The starting design is a nanobody that lays its three CDR loops across the strands of a bacterial PilZ domain-containing protein.

Starting nanobody: QVQLQESGGGSVQAGGSLRLSCVASGSTDKLMGTDWYRQAPGKQRELVAGIFGRDHLNYGDFVKGRFTISRDNAKNTVYLQMDSLKPEDTAVYYCAALFMDEGFNFPIYWGHGTQVTVSS

Target: MVLGIKSRGQPRAKVKWPVHIQTTRGSIYGVTTNVSTSGAYISCQEPSEVEGKLRVTIEVPHRRSLNIVARVVWHTVTTPNESTSGFGIGVKFAHISAKDRQLLKSLLAKHLERN

Predicted starting complex, target first:
Amino acid sequence: MVLGIKSRGQPRAKVKWPVHIQTTRGSIYGVTTNVSTSGAYISCQEPSEVEGKLRVTIEVPHRRSLNIVARVVWHTVTTPNESTSGFGIGVKFAHISAKDRQLLKSLLAKHLERN
Amino acid sequence: QVQLQESGGGSVQAGGSLRLSCVASGSTDKLMGTDWYRQAPGKQRELVAGIFGRDHLNYGDFVKGRFTISRDNAKNTVYLQMDSLKPEDTAVYYCAALFMDEGFNFPIYWGHGTQVTVSS
């Protein structure tokens, strides 16, 4: 059963932006699969220790980094008969500055208008 | 490919300072981040400091303001300034560079390491 995940209630842009996740044991790197003003799906190579609230940094190309406290709402686990590529987590933004949220909102609006 | 060369390690008395350098050579256009890790004998490798993307810095909890990571993009060099060194900082320090390839994989390239020894 997929845990309750906030989806499709807000527009999501399919953008691939680099991501850093700070953990107590080190850095986890990934890329967004899609982003909304309130959450993101992140593809990463090492999903271990990604639980609860995470310090997430999203690098927006040609702009700046978004610094976000996010809560993991679900993650995928690769089965033995699948590649290890495609690990992913869904996050809901718990804290994002007003400046960062406004930037994200404006970028998503421009992205969705072109589609 | 990318090659990483650490330098600046050595021996110092407790309370002293060292500045480590990590020079990247080769194709660096897809470089997403550079981290410093350390590993003491018999211990697991641990993150010391990192730079991700344009301006995001992070530090391991044990650093407590004693170390500063910085970058000189013109020289493809990342520095680790280590102040107020303690004997427990004795370890091999490794530079690790994170890339994003065209398939959105994140290969990590490691340097050979530089020894830091802090005597009491």
């Amino acid at each position: 059963m997929v845990l309750g995940i906030k989806s499709r209630g807000q527009p999501r842009a399919k953008v691939k932006w680099p991501v850093h996740i700070q953990t107590t044991r080190g850095s986890i790197y990934g890329v967004t699969t899609n982003v909304s003003t309130s959450g993101a799906y992140i593809s990463c190579q090492e999903p271990s220790e990604v639980e609860g609230k995470l310090r997430v940094t999203i690098e927006v190309p040609h702009r700046r980094s978004l610094n976000i406290v996010a809560r993991v709402v679900w993650h995928t686990v690769t089965t033995p008969n699948e590649s290890t590529s495609g690990f992913g987590i869904g996050v809901k933004f718990a804290h994002i500055s007003a400046k960062d949220r406004q930037l994200l909102k404006s970028l998503l609006a421009k992205h969705l208008e072109r589609n | 490919q990318v090659q990483l060369q650490e330098s600046g390690g050595g021996s110092v008395q407790a309370g002293g300072s060292l500045r480590l350098s990590c020079v990247a050579s080769g194709s660096t256009d897809k470089l997403m981040g550079t981290d410093w890790y350390r590993q003491a004998p018999g211990k697991q490798r641990e993150l010391v400091a990192g730079i991700f993307g344009r301006d995001h810095l992070n530090y391991g909890d044990f650093v407590k303001g004693r170390f500063t990571i910085s970058r000189d993009n013109a020289k493809n060099t990342v520095y680790l300034q280590m102040d107020s060194l303690k004997p427990e900082d004795t370890a091999v320090y490794y530079c690790a560079a994170l890339f994003m390839d065209e398939g959105f994989n994140f290969p990590i390239y490691w340097g050979h390491g530089t020894q830091v020894t802090v005597s009491s």

Residues are numbered sequentially along each chain, not by an antibody scheme. In CDR2, the binder's F52 covers a patch around target P18, H20 and Y29, with polar contacts alongside. CDR1 reaches target P18 and Y29, while hydrophobic CDR3 side chains extend over target Y29, G30 and V31.

All structures, gains, losses and neutral effects here are computed estimates, not measurements. Each variant alters the working design, the best nanobody so far, and is compared with it.

## Variant 1

What follows from F to L at position 52 and D to S at position 55? In CDR2, F52 touches target P18, V19, H20, Y29, T57 and E59, while D55 hydrogen-bonds to target S65 near the like-charged E59.

Prediction: The pair is predicted to be damaging, and no reliable pose emerges. Losing the broad aromatic ring may outweigh any relief of charge repulsion.

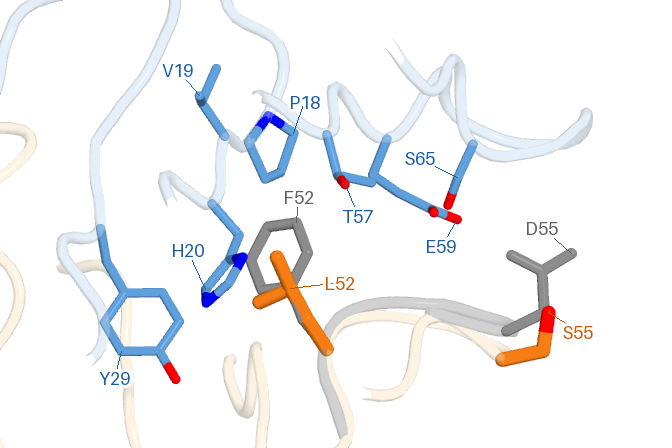
F to L at position 52 and D to S at position 55, overlaid on the earlier pose near target P18, Y29, E59 and S65, with old side chains gray, new ones orange and target residues blue. Throughout, dashed lines are the polar contacts of just the one model drawn; the description keeps to bonds found in a majority of the models.

## Variant 2

How does the design fare with F to Y at position 52 and F to R at position 104? F52 covers the patch around target H20, and F104 in CDR3 rests against target K16 and V31.

Prediction: A damaging effect is expected, and the binder cannot be placed with confidence. Burying a hydroxyl may be costly, or arginine may repel target K16.

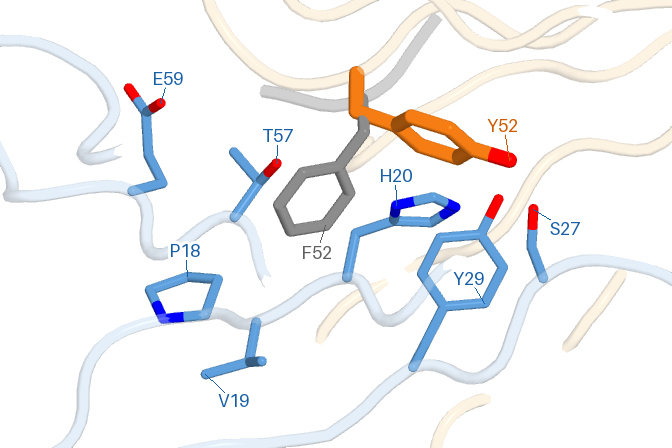
F to Y at position 52, overlaid on the earlier pose beside target P18, H20 and Y29.

## Variant 3

What comes of N to Y at position 58 and M to L at position 100? N58 in CDR2 only grazes target H20, Q22 and S27, and M100 in CDR3 lies against target P18.

Prediction: This is predicted to be highly advantageous, and both substitutions enter the working design. Y58 leans on target H20 and hydrogen-bonds to target Y29, while L100 only brushes target P18. Tyrosine plausibly fills underused space, though this pair cannot separate the contributions.

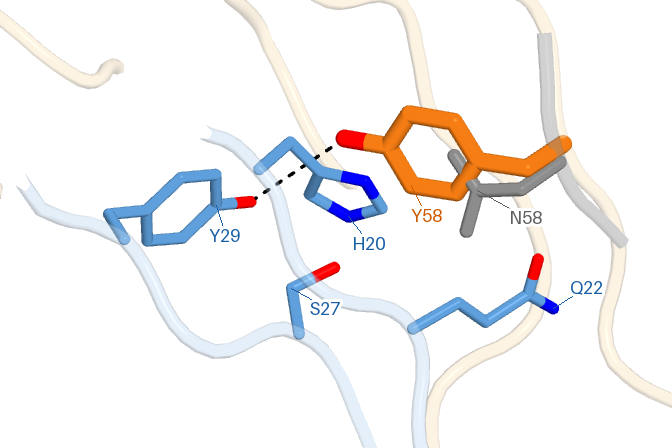
N to Y at position 58, with target H20, Q22, S27 and Y29.

## Variant 4

What if CDR2 takes R to I at position 54 and H to N at position 56? R54 touches target E59 and hydrogen-bonds to the target R63 backbone. H56 contacts and hydrogen-bonds to target H20 and T57.

Prediction: The modelled effect is damaging. I54 keeps its contact with target E59 and N56 its bond to T57, but their links to target R63 and H20 disappear, which may explain the decline.

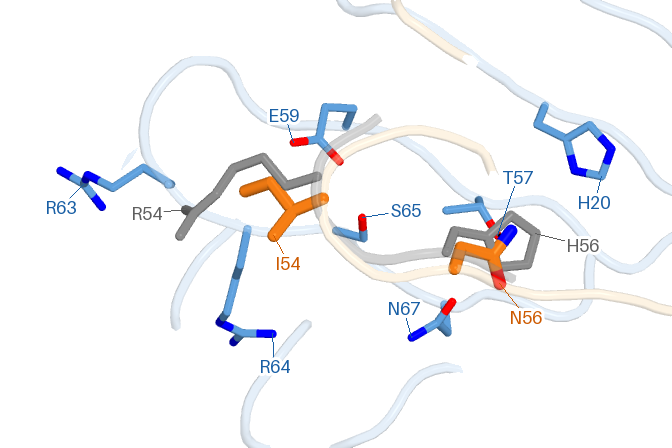
R to I at position 54 and H to N at position 56, near target H20, T57, E59 and R63.

## Variant 5

What do G to V at position 53 and F to L at position 104 do? G53 in CDR2 skims target E59, and F104 lies along target K16.

Prediction: They are predicted to be tolerated, without gain, and are not kept. V53 presses against target E59, while L104 hardly reaches target V31. Binder F52 gains contacts and H56 loses some, so the shifts may cancel.

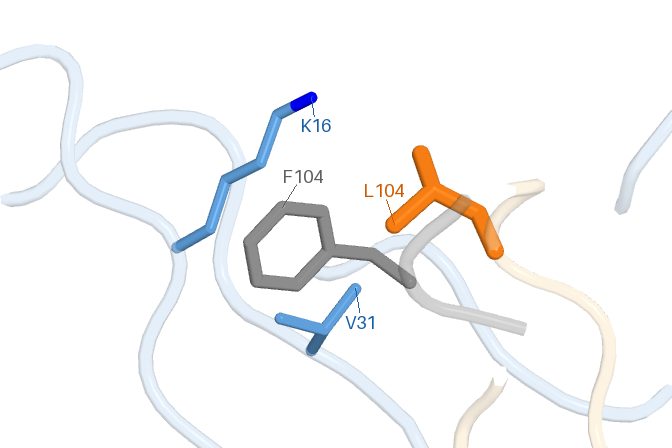
F to L at position 104, beside target K16 and V31.

## Variant 6

In CDR3, I108 touches target Y29. What is the effect of I to V at position 108?

Prediction: The computed effect is neutral, and isoleucine stays. The shorter valine has no lasting target contact, suggesting that this touch contributes little.

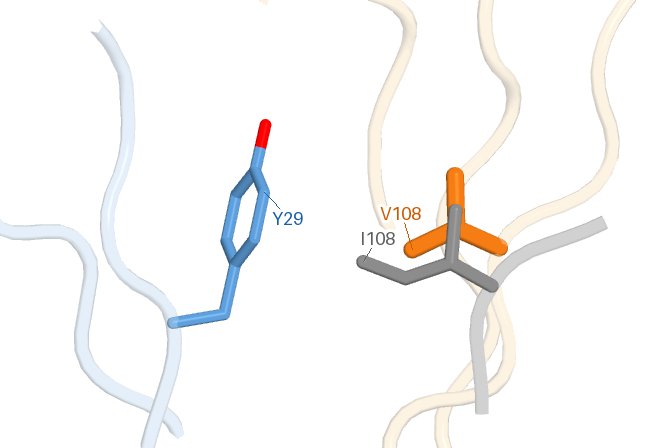
I to V at position 108, next to target Y29.

## Variant 7

F106 in CDR3 spans target P18, Y29, G30 and V31. How does F to Y at position 106 fare?

Prediction: Tyrosine is predicted to be tolerated but no better, and is not adopted. It touches target Y29, G30 and Q45 and hydrogen-bonds with the G30 backbone and Q45, perhaps offsetting lost contact with P18 and V31.

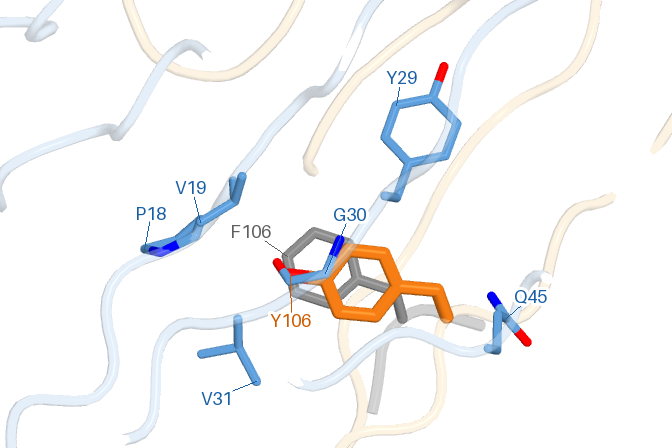
F to Y at position 106, among target Y29, G30, V31 and Q45.

## Variant 8

What happens with N to R at position 105 and P to S at position 107? In CDR3, N105 hydrogen-bonds to target Q45, while P107 has no persistent partner on the target.

Prediction: The pair is predicted to be advantageous and is carried forward. R105 merely grazes target Q45, and S107 forms no stable contact, so their own contacts do not explain the gain. Binder L100 now meets target P18 and binder F106 meets target Q45, hinting that the loop settles differently.

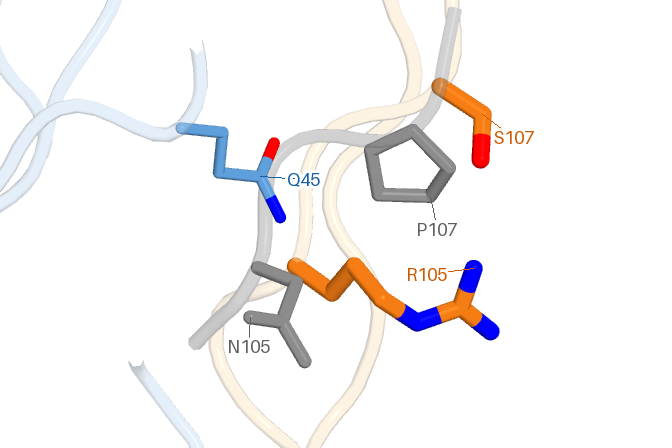
N to R at position 105 and P to S at position 107, with target Q45.

## Variant 9

The binder's Y58 rests on target H20. What does Y to N at position 58 do?

Prediction: This reversal is expected to be damaging. Asparagine still touches target H20, but binder D35 loses its bond to target S27 and framework residue Y37 leaves target G26. The ring may help seat this side of the nanobody.

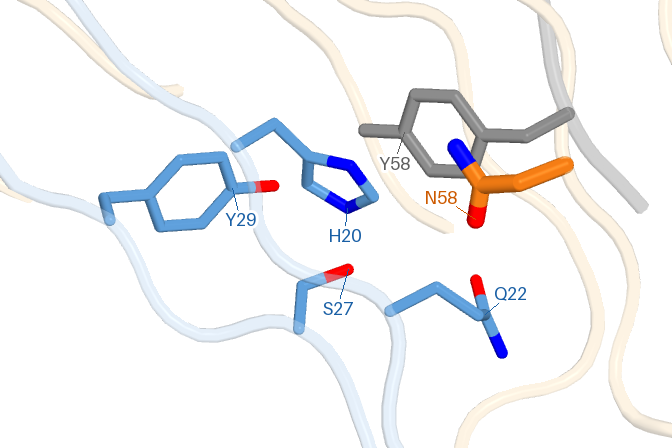
Y to N at position 58, near target H20, Q22, S27 and Y29.

## Variant 10

What results from R to K at position 54 and Y to Q at position 58? R54 lies against target E59 and bonds to it through its own backbone, while Y58 touches target H20.

Prediction: Together they are predicted to be severely damaging. K54 keeps the backbone bond but loses the packing, and Q58 adds a hydrogen bond to target H20. That bond apparently cannot offset what the pair gives up.

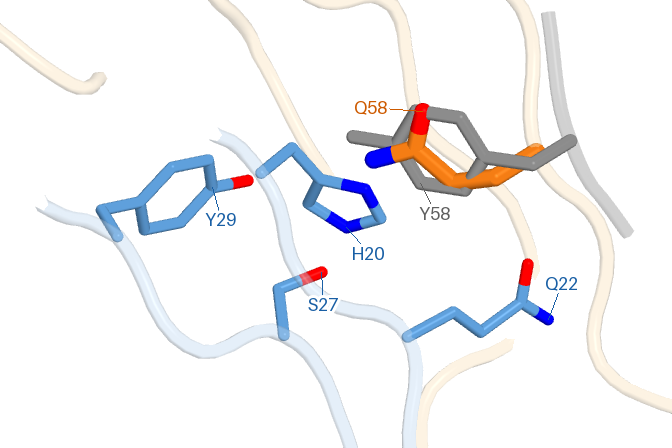
Y to Q at position 58, beside target H20, Q22, S27 and Y29.

## Variant 11

What about Y to Q at position 58 alone, replacing the ring that lies on target H20?

Prediction: Again the computed effect is severely damaging, so this substitution suffices for a large loss. Q58 contacts and hydrogen-bonds to target H20, but binder D35 and Y37 lose links to the target's G26 and S27 stretch. Aromatic bulk seems more useful here than that polar bond.

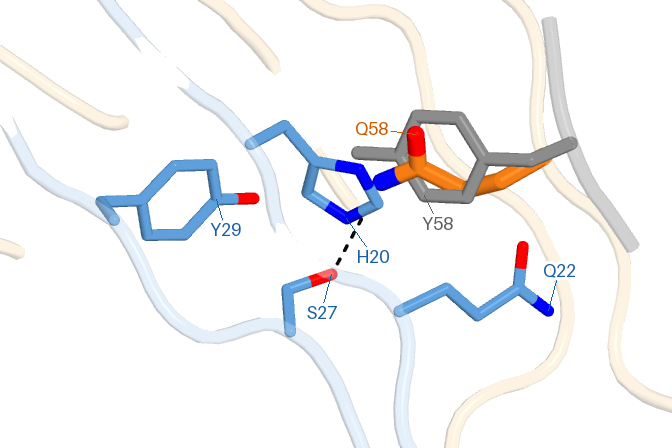
Y to Q at position 58, with target H20, Q22, S27 and Y29.

## Variant 12

How do F to K at position 52 and F to N at position 106 play out? F52 covers target P18, V19, H20 and Y29, and F106 covers target Y29, G30, V31 and Q45.

Prediction: They are predicted to be very damaging, leaving no dependable pose. Charged and polar side chains probably make poor replacements for rings that shield this surface from water.

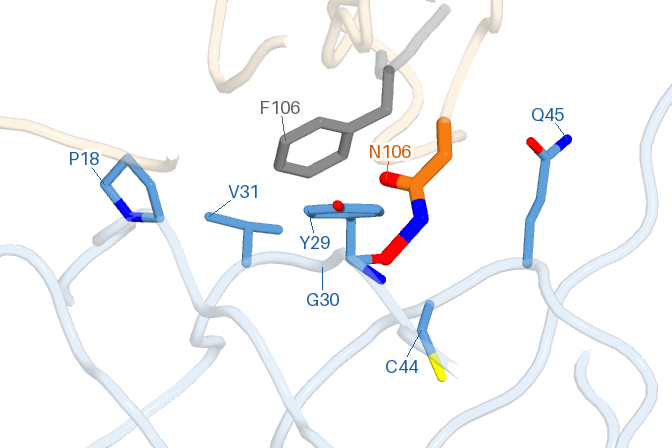
F to N at position 106, near target Y29, G30, V31 and Q45.

## Variant 13

What follows from H to Q at position 56 and F to S at position 106? H56 hydrogen-bonds to target H20 and T57, while F106 lies over target Y29, G30, V31 and Q45.

Prediction: A damaging result is expected. Q56 touches target T57 and S65 and bonds to N67, whereas S106 scarcely reaches target Q45. Lost aromatic packing is a likely cause, although a salt bridge between binder D61 and target R55 also disappears.

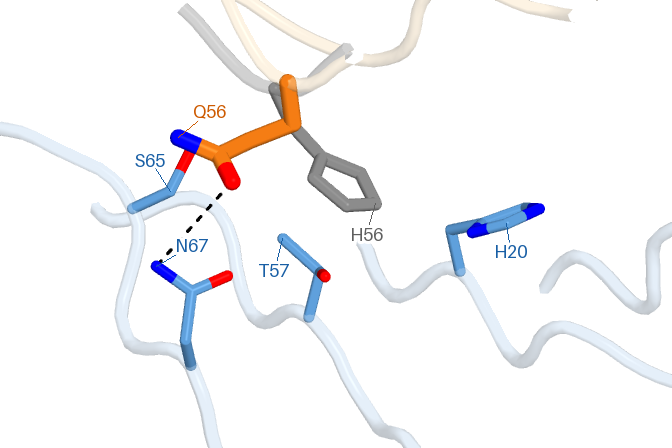
H to Q at position 56, among target H20, T57, S65 and N67.

## Variant 14

F104 touches target K16 and V31, and I108 touches target Y29. What comes of F to Y at position 104 and I to V at position 108?

Prediction: The pair is predicted to be tolerated, leaving the working design unchanged. Y104 keeps the same partners, while V108 falls out of steady contact. There appears to be room for a hydroxyl at 104.

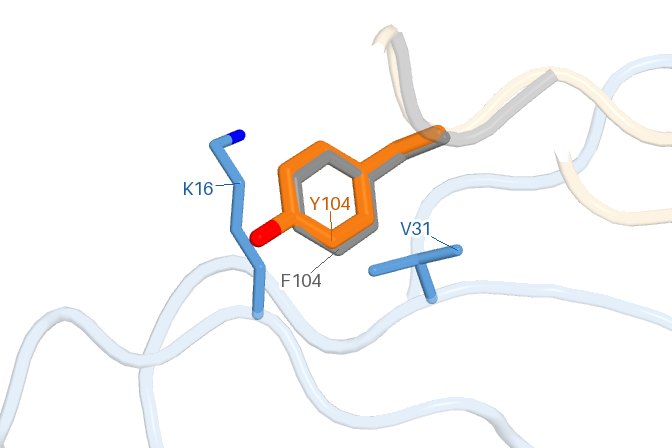
F to Y at position 104, beside target K16 and V31.

## Variant 15

What if Y to N at position 58 accompanies F to L at position 104? Y58 meets target H20, and F104 meets target K16 and V31.

Prediction: The combination is modelled as damaging. Both replacements keep those partners, but binder H56 and F106 lose contacts. Position 58 is the likelier cause, since asparagine there is unfavorable by itself.

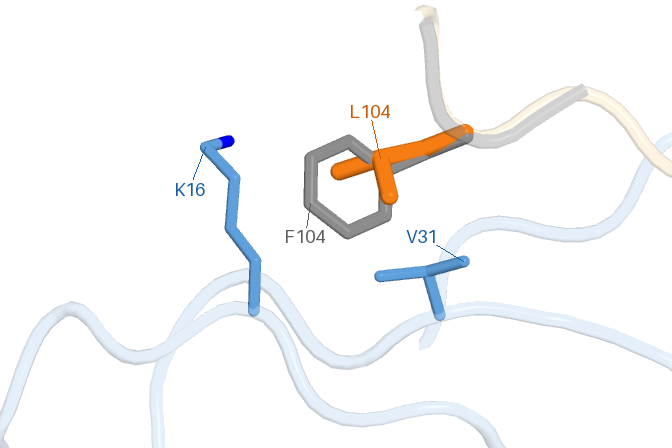
F to L at position 104, with target K16 and V31.

## Variant 16

What do Y to T at position 58 and F to N at position 106 bring? Y58 sits on target H20, and F106 on target Y29, G30, V31 and Q45.

Prediction: This variant is predicted to be severely damaging, and its placement is uncertain. Small polar residues probably remove support from CDR2 and CDR3 at once.

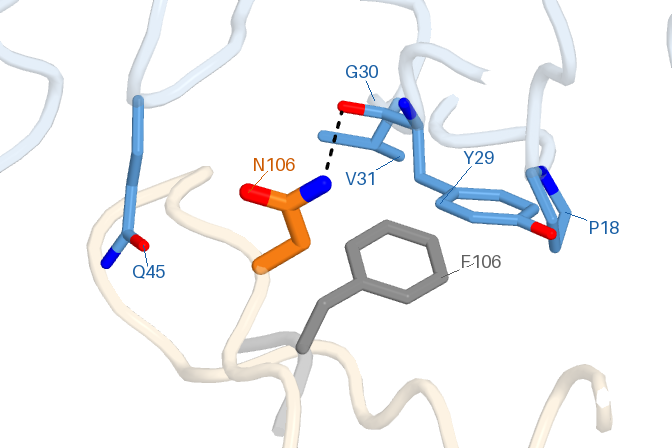
F to N at position 106, beside target Y29, G30, V31 and Q45.

## Variant 17

L98, near the start of CDR3, lies against target Y29. How does L to A at position 98 fare?

Prediction: Alanine is predicted to be advantageous and joins the working design. It still touches target Y29. Binder F52 gains contact with target T57 and E59, and binder H56 trades target H20 for a bond to N67. Less bulk may let the neighboring loop settle more favorably.

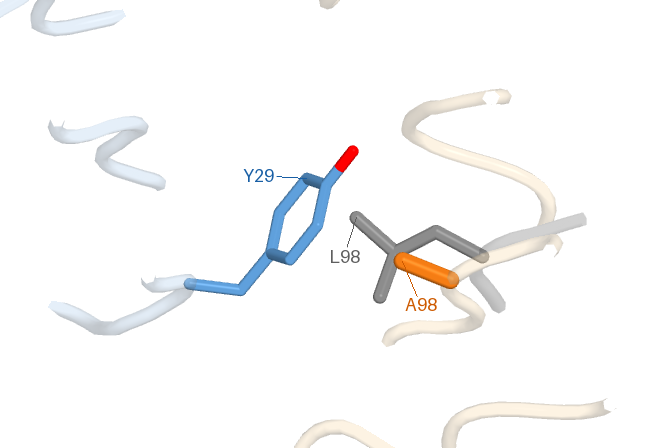
L to A at position 98, next to target Y29.

## Variant 18

F104 rests against target K16 and V31. What happens with F to G at position 104?

Prediction: Removing the side chain is expected to be tolerated, but brings no gain and is not kept. Glycine only brushes target V31, suggesting that the ring's contacts are dispensable.

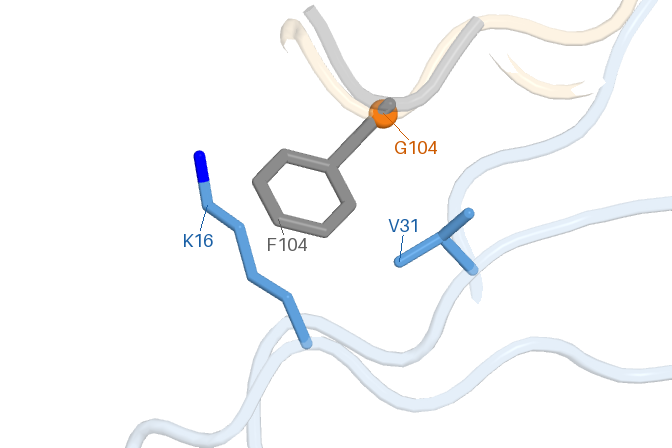
F to G at position 104, near target K16 and V31.

## Variant 19

In CDR1, D35 hydrogen-bonds to target S27 and Y29. What is the effect of D to L at position 35?

Prediction: Leucine is predicted to be severely damaging, and no trustworthy pose results. Its side chain cannot accept hydrogen bonds, so it probably leaves these polar partners unsatisfied.

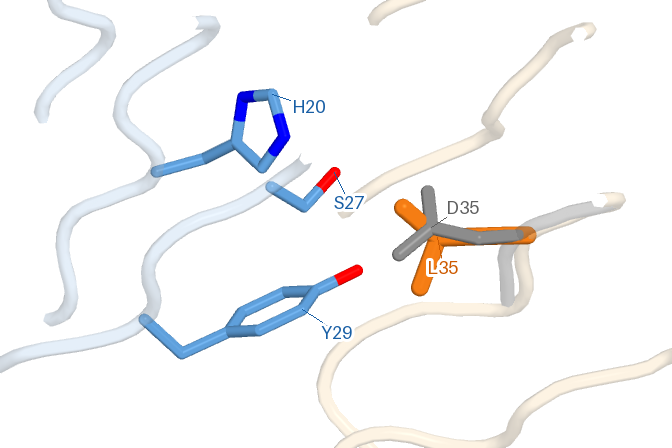
D to L at position 35, overlaid on the earlier pose near target H20, S27 and Y29.

## The final design

Variant 17 is the best overall, with a confidently modelled interface and a large predicted advantage over the start. It carries N to Y at position 58, L to A at position 98, M to L at position 100, N to R at position 105 and P to S at position 107.

Final nanobody: QVQLQESGGGSVQAGGSLRLSCVASGSTDKLMGTDWYRQAPGKQRELVAGIFGRDHLYYGDFVKGRFTISRDNAKNTVYLQMDSLKPEDTAVYYCAAAFLDEGFRFSIYWGHGTQVTVSS

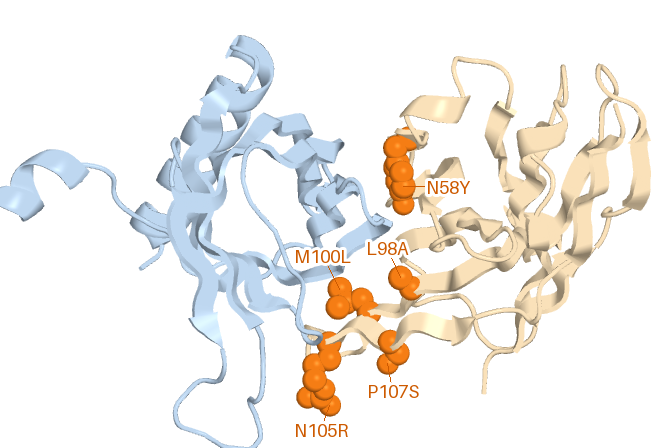
The final complex, with the target pale blue, the binder pale orange and side chains that differ from the start as orange spheres.

## What this target wants

The predictions favor aromatic side chains on the strand surface around target P18, H20 and Y29, supplied by binder F52, Y58 and either F or Y at 106. The case for Y58 is clearest, because the losses at 52 and 106 all involve paired substitutions. They also favor aspartate at binder position 35, bonding to target S27 and Y29, and a small alanine at 98. Less certainly, they favor keeping binder H56 by target T57 and using R105 together with S107.

Binder position 104 accepts anything tested from glycine to tyrosine, with arginine in doubt, and 108 accepts valine. The substitutions to avoid, by these estimates, are leucine at 35, smaller polar residues at 58, and probably any that strip the rings from 52 or 106.